Sequence changes in a minibinder against a Butyricicoccus rhodanese-like protein

The target was a rhodanese-like domain-containing protein from Butyricicoccus.

Target sequence: MQIYRKTTQQMMADTRDKLILDLRKNREFRLGTIPGAVHIYWEDLQNQMQELPKDKPIYMMCYTGETSDEFAQWMQEHGWEAYSIEDGYRGFYRWQITQE

Starting binder: SEEERMEREARRVIRLGRRRGESPREIFRAVIVNYVTMYLLPAGMSLSEIEEFLRFRGRRVAREVGLPESEAEEVLREILEILRD

Here is the predicted structure of the unmutated complex.
């Protein structure tokens, strides 16, 4: 099911008040992240799922998208509007550098 | 090749930064972060290998963006400190 996947372009086009989670390790986050993203390593997220808001969209990014796909799918089944960013940080970076 | 793609992307980062009015220091950092994040870490390079690569390639990038060598060294030091975590 692809309803839980969004491209970087789709995420950037979403103008609603949204939460962006960077699920990577701290050092990758410190090198550079998606503007406005909140850092939470995916292992820590497992213990804090109930703290995430259900009244706004949540976009999740990891390295390749596999871990964030699993989170997004599970969260949608449990009442969150949650998306995985296609191709993770590498997808975001490629989108960014190809801007006109 | 992978190296050709890496250098093509580096040139795009420079063009984008210039179009956005970013300083030479900001552009230099963005190029270095691109090398590290998109190529060097995914290739499994050690910190010492990354440092050697960046010190060699960074001189050329610093000249291209007009960043004095002392400032380029400062940026590299900051990034390498992050990587040591």
């Amino acid at each position: 099911m692809q309803i839980y996947r969004k491209t970087t372009q789709q995420m950037m086009a979403d103008t609603r008040d949204k939460l962006i989670l960077d699920l990577r390790k701290n050092r990758e986050f410190r090198l550079g992240t998606i503007p406005g993203a909140v850092h939470i390593y995916w292992e820590d997220l497992q213990n804090q799922m109930q703290e995430l808001p259900k009244d706004k969209p949540i976009y999740m990014m990891c390295y390749t998208g596999e871990t964030s796909d699993e989170f997004a799918q599970w969260m949608q089944e449990h009442g969150w509007e949650a998306y995985s960013i296609e191709d993770g940080y590498r997808g975001f970076y490629r989108w960014q550098i190809t801007q006109e | 090749s992978e190296e050709e793609r890496m250098e093509r992307e580096a040139r795009r980062v420079i063009r984008l930064g210039r179009r956005r009015g970013e300083s030479p220091r900001e552009i230099f950092r963005a190029v270095i972060v691109n090398y590290v994040t998109m190529y060097l870490l995914p290739a499994g390079m050690s910190l010492s290998e990354i440092e050697e690569f960046l010190r060699f390639r960074g001189r050329r990038v610093a000249r291209e963006v007009g960043l004095p060598e002392s400032e380029a060294e400062e940026v590299l030091r900051e990034i390498l400190e992050i990587l040591r975590d």

All structures and outcomes here were computed rather than measured, with each change judged by how a structure prediction model scored the interface.

R12K altered an arginine in the binder's first helix that only grazed the target's Ile97 and Thr98. The score was essentially unchanged, so the starting design remained the reference, the best design so far. Lysine still brushed Ile97, and exchanging one long, positive side chain for another probably mattered little at so marginal a contact.

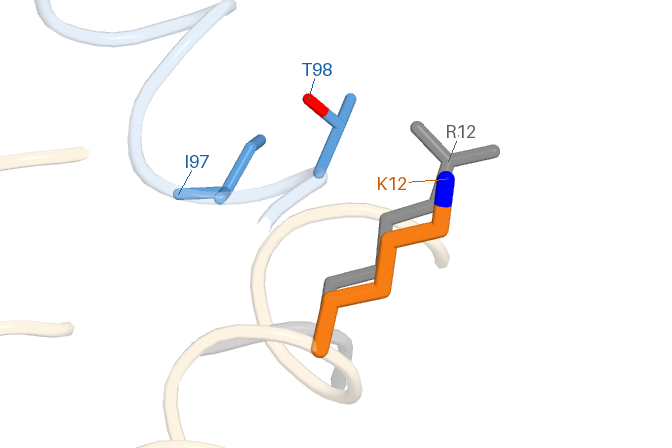
R12K beside the target's Ile97 and Thr98, with the old side chain gray, the new one orange and target residues blue. Throughout, dashed lines are the polar contacts of just the one model drawn; some don't hold up in repeat predictions, and the text doesn't count them.

L16Q replaced a first-helix leucine lying lightly against the target's Gln96, Ile97 and Gln99. It was predicted to weaken binding and was dropped. Glutamine packed on Ile97 and hydrogen-bonded to the backbone of those same residues, while binder Glu9 gained a salt bridge to target Arg94. Polar groups must shed water to make such bonds, which may have cost more than it returned.

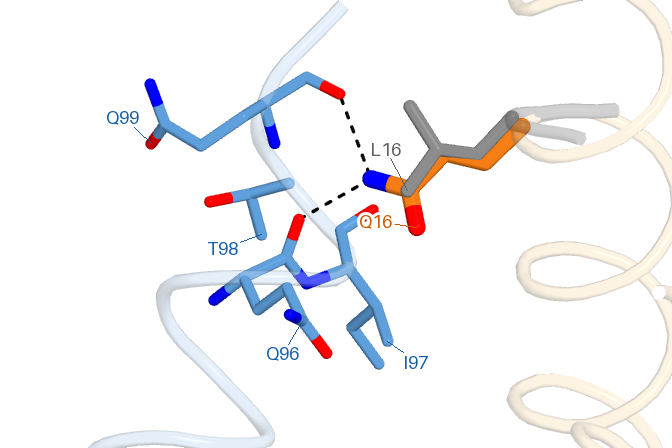
L16Q with target residues Gln96 through Gln99.

R29N shortened a second-helix arginine that hydrogen-bonded to the backbone of the target's Leu31. This variant was inferior by the score, and the model could not place it confidently. Asparagine was probably too short to reach that backbone.

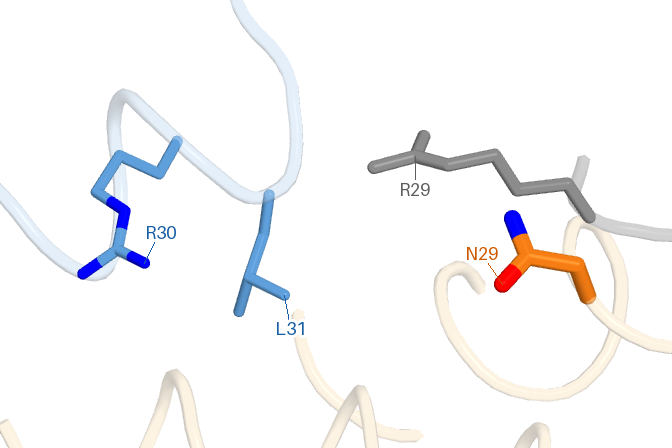
R29N near the target's Arg30 and Leu31.

In the fourth helix, I82T changed an isoleucine resting on the target's Arg30 and Leu31. Predicted binding weakened, with no reliable placement of the binder. Threonine is smaller and more polar, so it likely covered this patch less well. Arg29 and Ile82 both stayed in the binder.

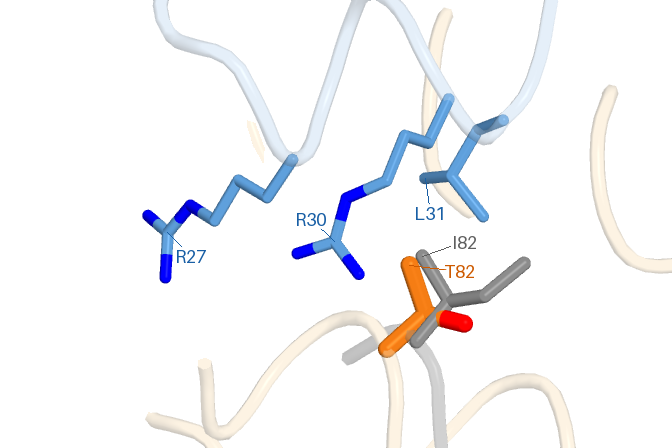
I82T with the target's Arg27, Arg30 and Leu31.

Y35W enlarged a second-helix tyrosine that had no consistent contact with the target. The variant was superior by the score and became the reference. Tryptophan made no steady contact either, but binder Glu9 now packed against and hydrogen-bonded to target Tyr93, and binder Leu16 packed on target Gln99. The effect was presumably indirect, perhaps through the way the binder's helices settled together.

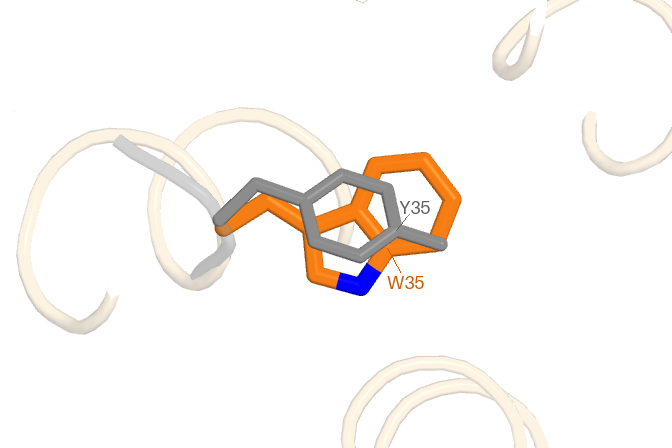
Y35W, with no target residue near enough to draw.

E9D trimmed the first-helix glutamate that bonded to the target's Tyr93 and lay against Tyr93 and Ile97. Binding was predicted to weaken, so glutamate stayed. Aspartate merely brushed Ile97, binder Leu16 lost its packing on target Gln99, and binder Arg19 lost its hydrogen bond to the backbone of target Glu100. With the charge preserved, the missing reach was the likely cause.

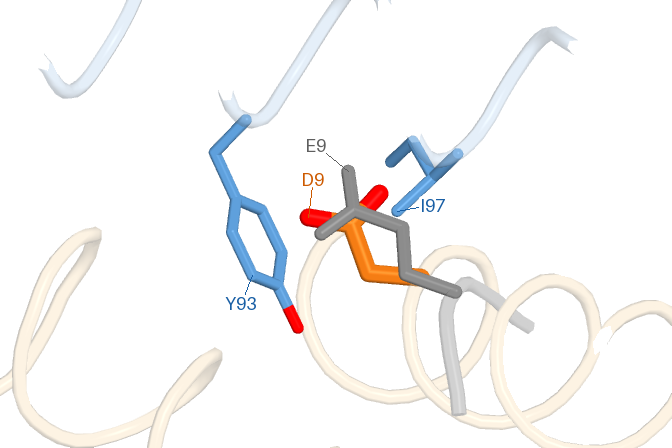
E9D beside the target's Tyr93 and Ile97.

T37L replaced a second-helix threonine that packed on the target's Tyr89. The score hardly moved, and the reference was retained. Leucine spread across the target's Glu28, Leu31 and Tyr89, with a backbone hydrogen bond to Tyr63, and binder Ile79 settled onto Leu31. However, the first-helix contacts that had arrived with Trp35 disappeared, so gains and losses may have cancelled.

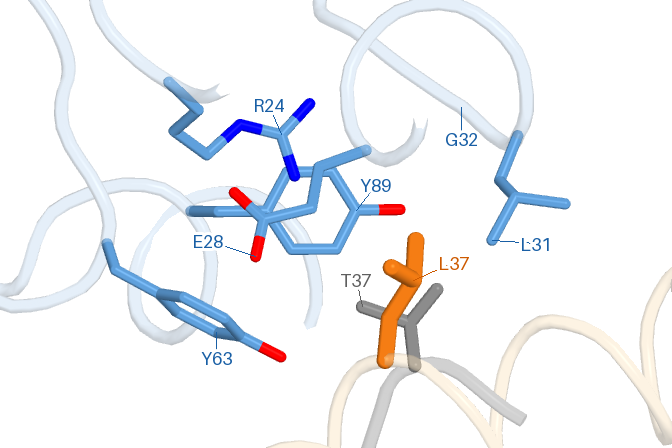
T37L among target residues including Glu28, Leu31, Tyr63 and Tyr89.

N34Q lengthened a second-helix asparagine that sat against the target's Tyr93. By the score it was inferior, and it was set aside. Glutamine still packed on Tyr93, but binder Glu9 lost both its packing and its hydrogen bond there. The longer side chain may have crowded the ring.

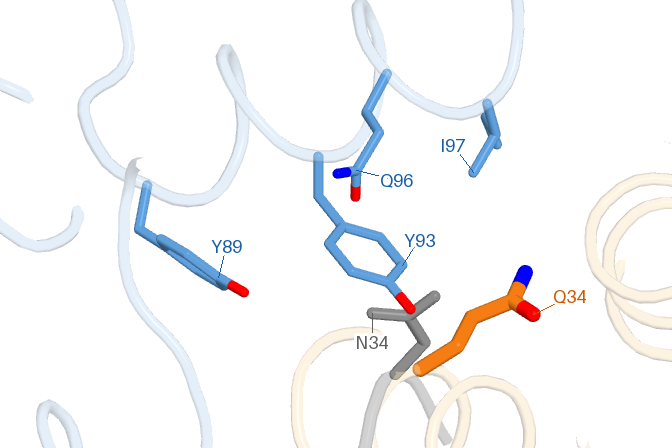
N34Q with the target's Tyr89, Tyr93, Gln96 and Ile97.

L16D put a negative charge in place of the leucine that now packed on the target's Ile97, Gln99 and Glu100. It was predicted to weaken binding greatly, gave no trustworthy pose and was discarded. As with glutamine, losing a hydrophobic side chain probably hurt, and repulsion from Glu100 could have added to the penalty.

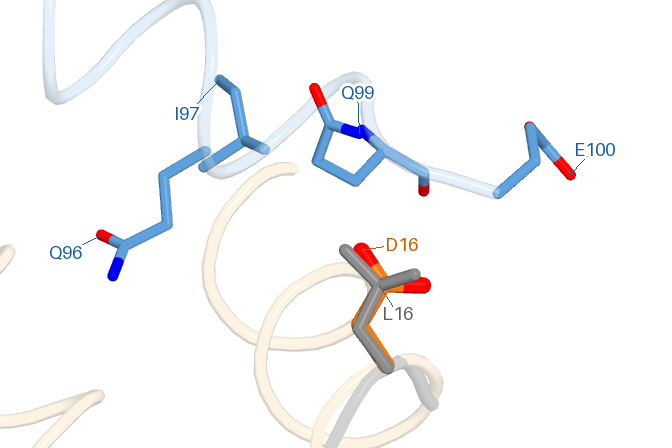
L16D laid onto the reference's pose, near the target's Gln96, Ile97, Gln99 and Glu100.

I79A cut back a fourth-helix isoleucine that only just reached the target's Leu31. The variant was far inferior by the score and was not kept. Alanine also grazed Leu31, and binder Met38 gained packing on target Arg94, but the contacts of binder Glu9 with target Tyr93 and binder Leu16 with target Gln99 vanished. Its own faint contact could hardly explain this, so Ile79 may have been supporting the binder's fold.

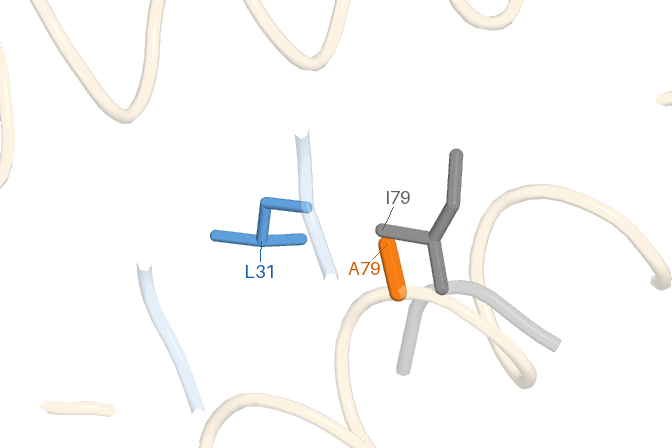
I79A next to the target's Leu31.

N34G removed the asparagine side chain that lay against the target's Tyr93. This was predicted to strengthen binding greatly, and the variant became the reference. Glycine scarcely touched Tyr93, and no new contacts accounted for the gain. Together with the glutamine result, this suggested a tight spot where the ring needed room, enough to outweigh glycine's usual cost in a helix.

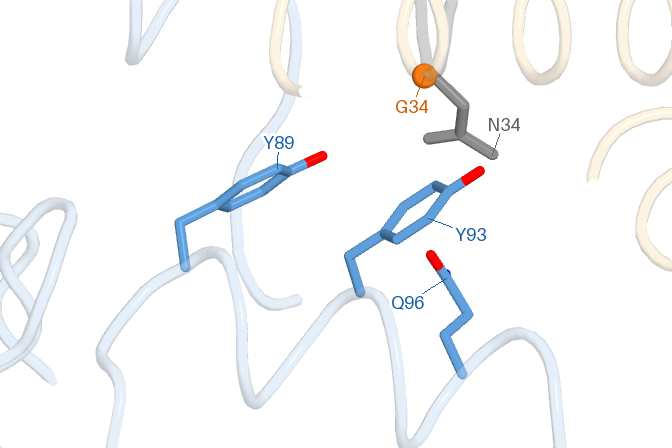
N34G with the target's Tyr89, Tyr93 and Gln96.

T37L was then made on the Gly34 background, where the threonine packed on the target's Tyr89 and its backbone hydrogen-bonded to Tyr63. The variant proved superior by the score and took over as the reference. Leucine kept those contacts and added the target's Glu28 and Leu31, while binder Ile79 and Leu83 also packed on Leu31. Binder Glu9 lost its hydrogen bond to target Tyr93, and binder Leu16 its packing on target Gln99. The room opened by Gly34 may have let this larger hydrophobic cluster pay off, a reason to retest neutral changes once a neighbor has changed.

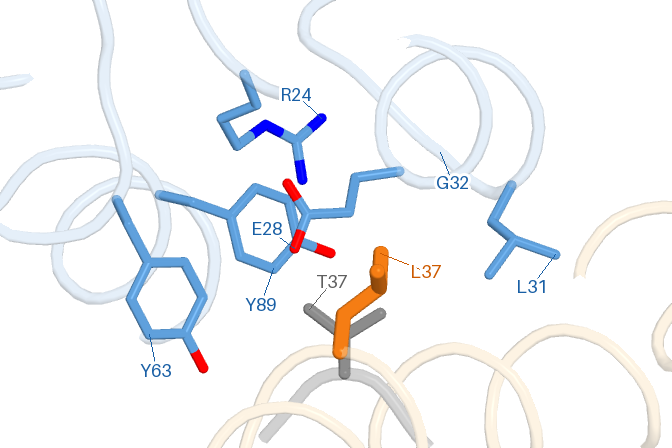
T37L in the Gly34 design, with target residues including Glu28, Leu31, Tyr63 and Tyr89.

L83D changed a fourth-helix leucine that packed on the target's Leu31 and made a backbone hydrogen bond to Arg27. The prediction was weaker binding, so leucine stayed. Aspartate held no steady contact, binder Arg29 lost its bond to the Leu31 backbone, and binder Ile82 came off Arg27. A charged group apparently suited this hydrophobic patch poorly, despite the target arginines nearby.

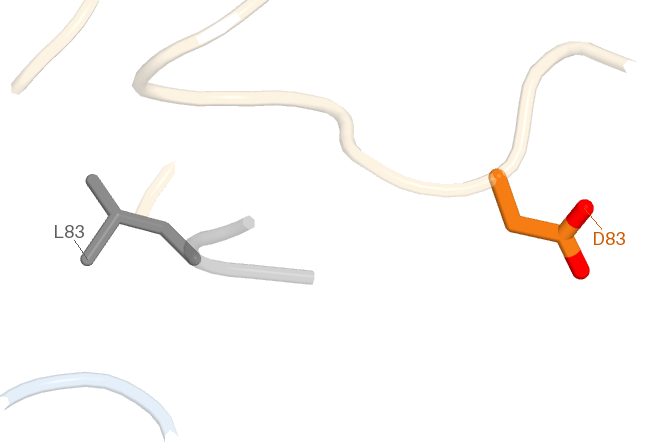
L83D with the old binder laid onto the new pose and no target residue close enough to draw.

V36L enlarged a second-helix valine in light contact with the target's Leu31. It came out inferior by the score and was dropped. Leucine did pack on Leu31, and binder Arg15 formed a salt bridge with target Glu100, but binder Leu83 left Leu31 and binder Glu9 left target Tyr93. The extra bulk seemed to displace useful contacts.

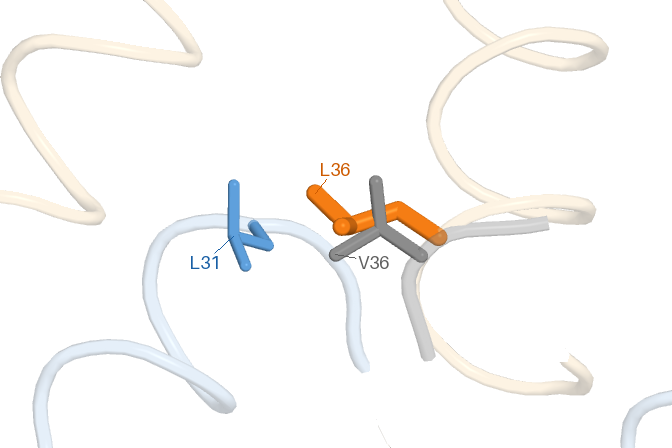
V36L beside the target's Leu31.

L83W put a large aromatic ring in place of the binder leucine that touched the target's Leu31 and Arg27. Predicted binding weakened sharply, and the reference stood. Tryptophan packed on Arg27, but the backbone bond and Leu31 contact were gone, as was binder Glu9's packing on target Tyr93. New contacts from binder Arg12, Arg19 and Met38 to the target's Ile97, Glu100 and Arg94, respectively, did not compensate. Taken with the aspartate result, the site appeared to need the right size as well as hydrophobicity.

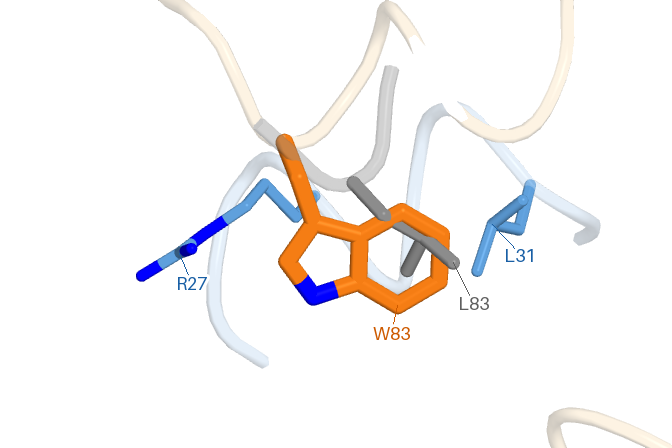
L83W with the target's Arg27 and Leu31.

E9F swapped the binder glutamate packed on the target's Tyr93 and Ile97 for phenylalanine. This variant was far inferior by the score and was not adopted. The ring touched the same residues, and binder Ala30 gained a backbone hydrogen bond to Tyr93, but binder Met38 lost target Tyr89 and binder Ile79 lost target Leu31. A rigid ring may have tilted the binder, whereas glutamate offered flexibility along with the reach that aspartate lacked.

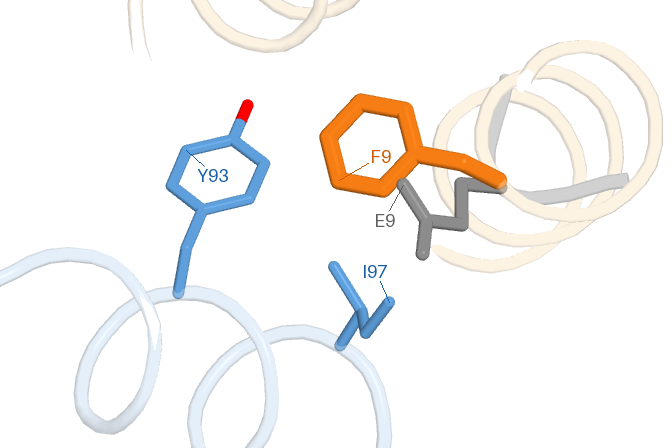
E9F against the target's Tyr93 and Ile97.

R12K was repeated on the current reference, where the arginine skimmed the target's Ile97. The score again stayed about level, and arginine was retained. Lysine packed more closely on Ile97, apparently to little effect.

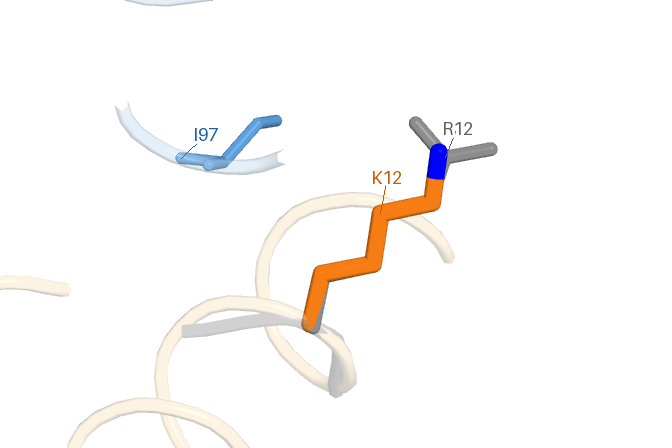
R12K beside the target's Ile97.

The best design carried N34G, Y35W and T37L. It was far superior to the start by the score, with a confidently predicted interface.

Final binder: SEEERMEREARRVIRLGRRRGESPREIFRAVIVGWVLMYLLPAGMSLSEIEEFLRFRGRRVAREVGLPESEAEEVLREILEILRD

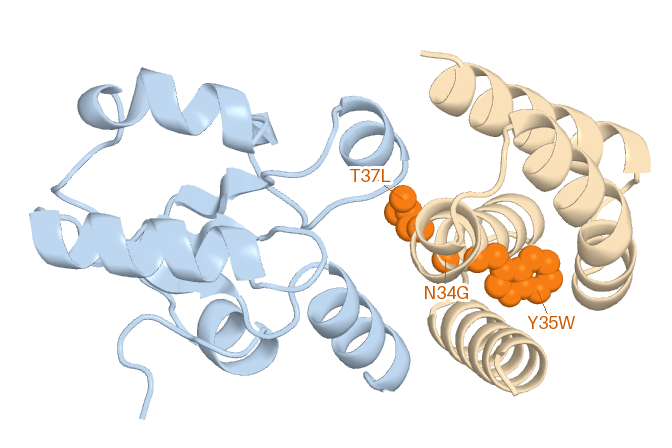
The whole final complex, with the target pale blue, the binder pale orange and side chains that differ from the start as orange spheres.

The predictions favored covering the target's Leu31 with medium-sized aliphatic side chains, supplied by binder Val33, Leu37, Ile79, Ile82 and Leu83, while binder Arg29 reached its backbone. Around the target's Tyr89 and Tyr93, they favored leucine at binder position 37 together with glycine at 34, and Met38 lay across both rings, though it was never varied. Near the target's Ile97, they preferred a long, flexible glutamate at binder position 9 and a hydrophobic leucine at 16, and accepted arginine or lysine at 12. Tryptophan was favored at binder position 35 despite making no steady target contact.

The predictions disfavored polar replacements at binder positions 16, 82 and 83, shorter side chains at 9, 29 and 79, and extra bulk at 9, 34, 36 and 83. New hydrogen bonds or salt bridges did not rescue variants that gave up hydrophobic contact elsewhere.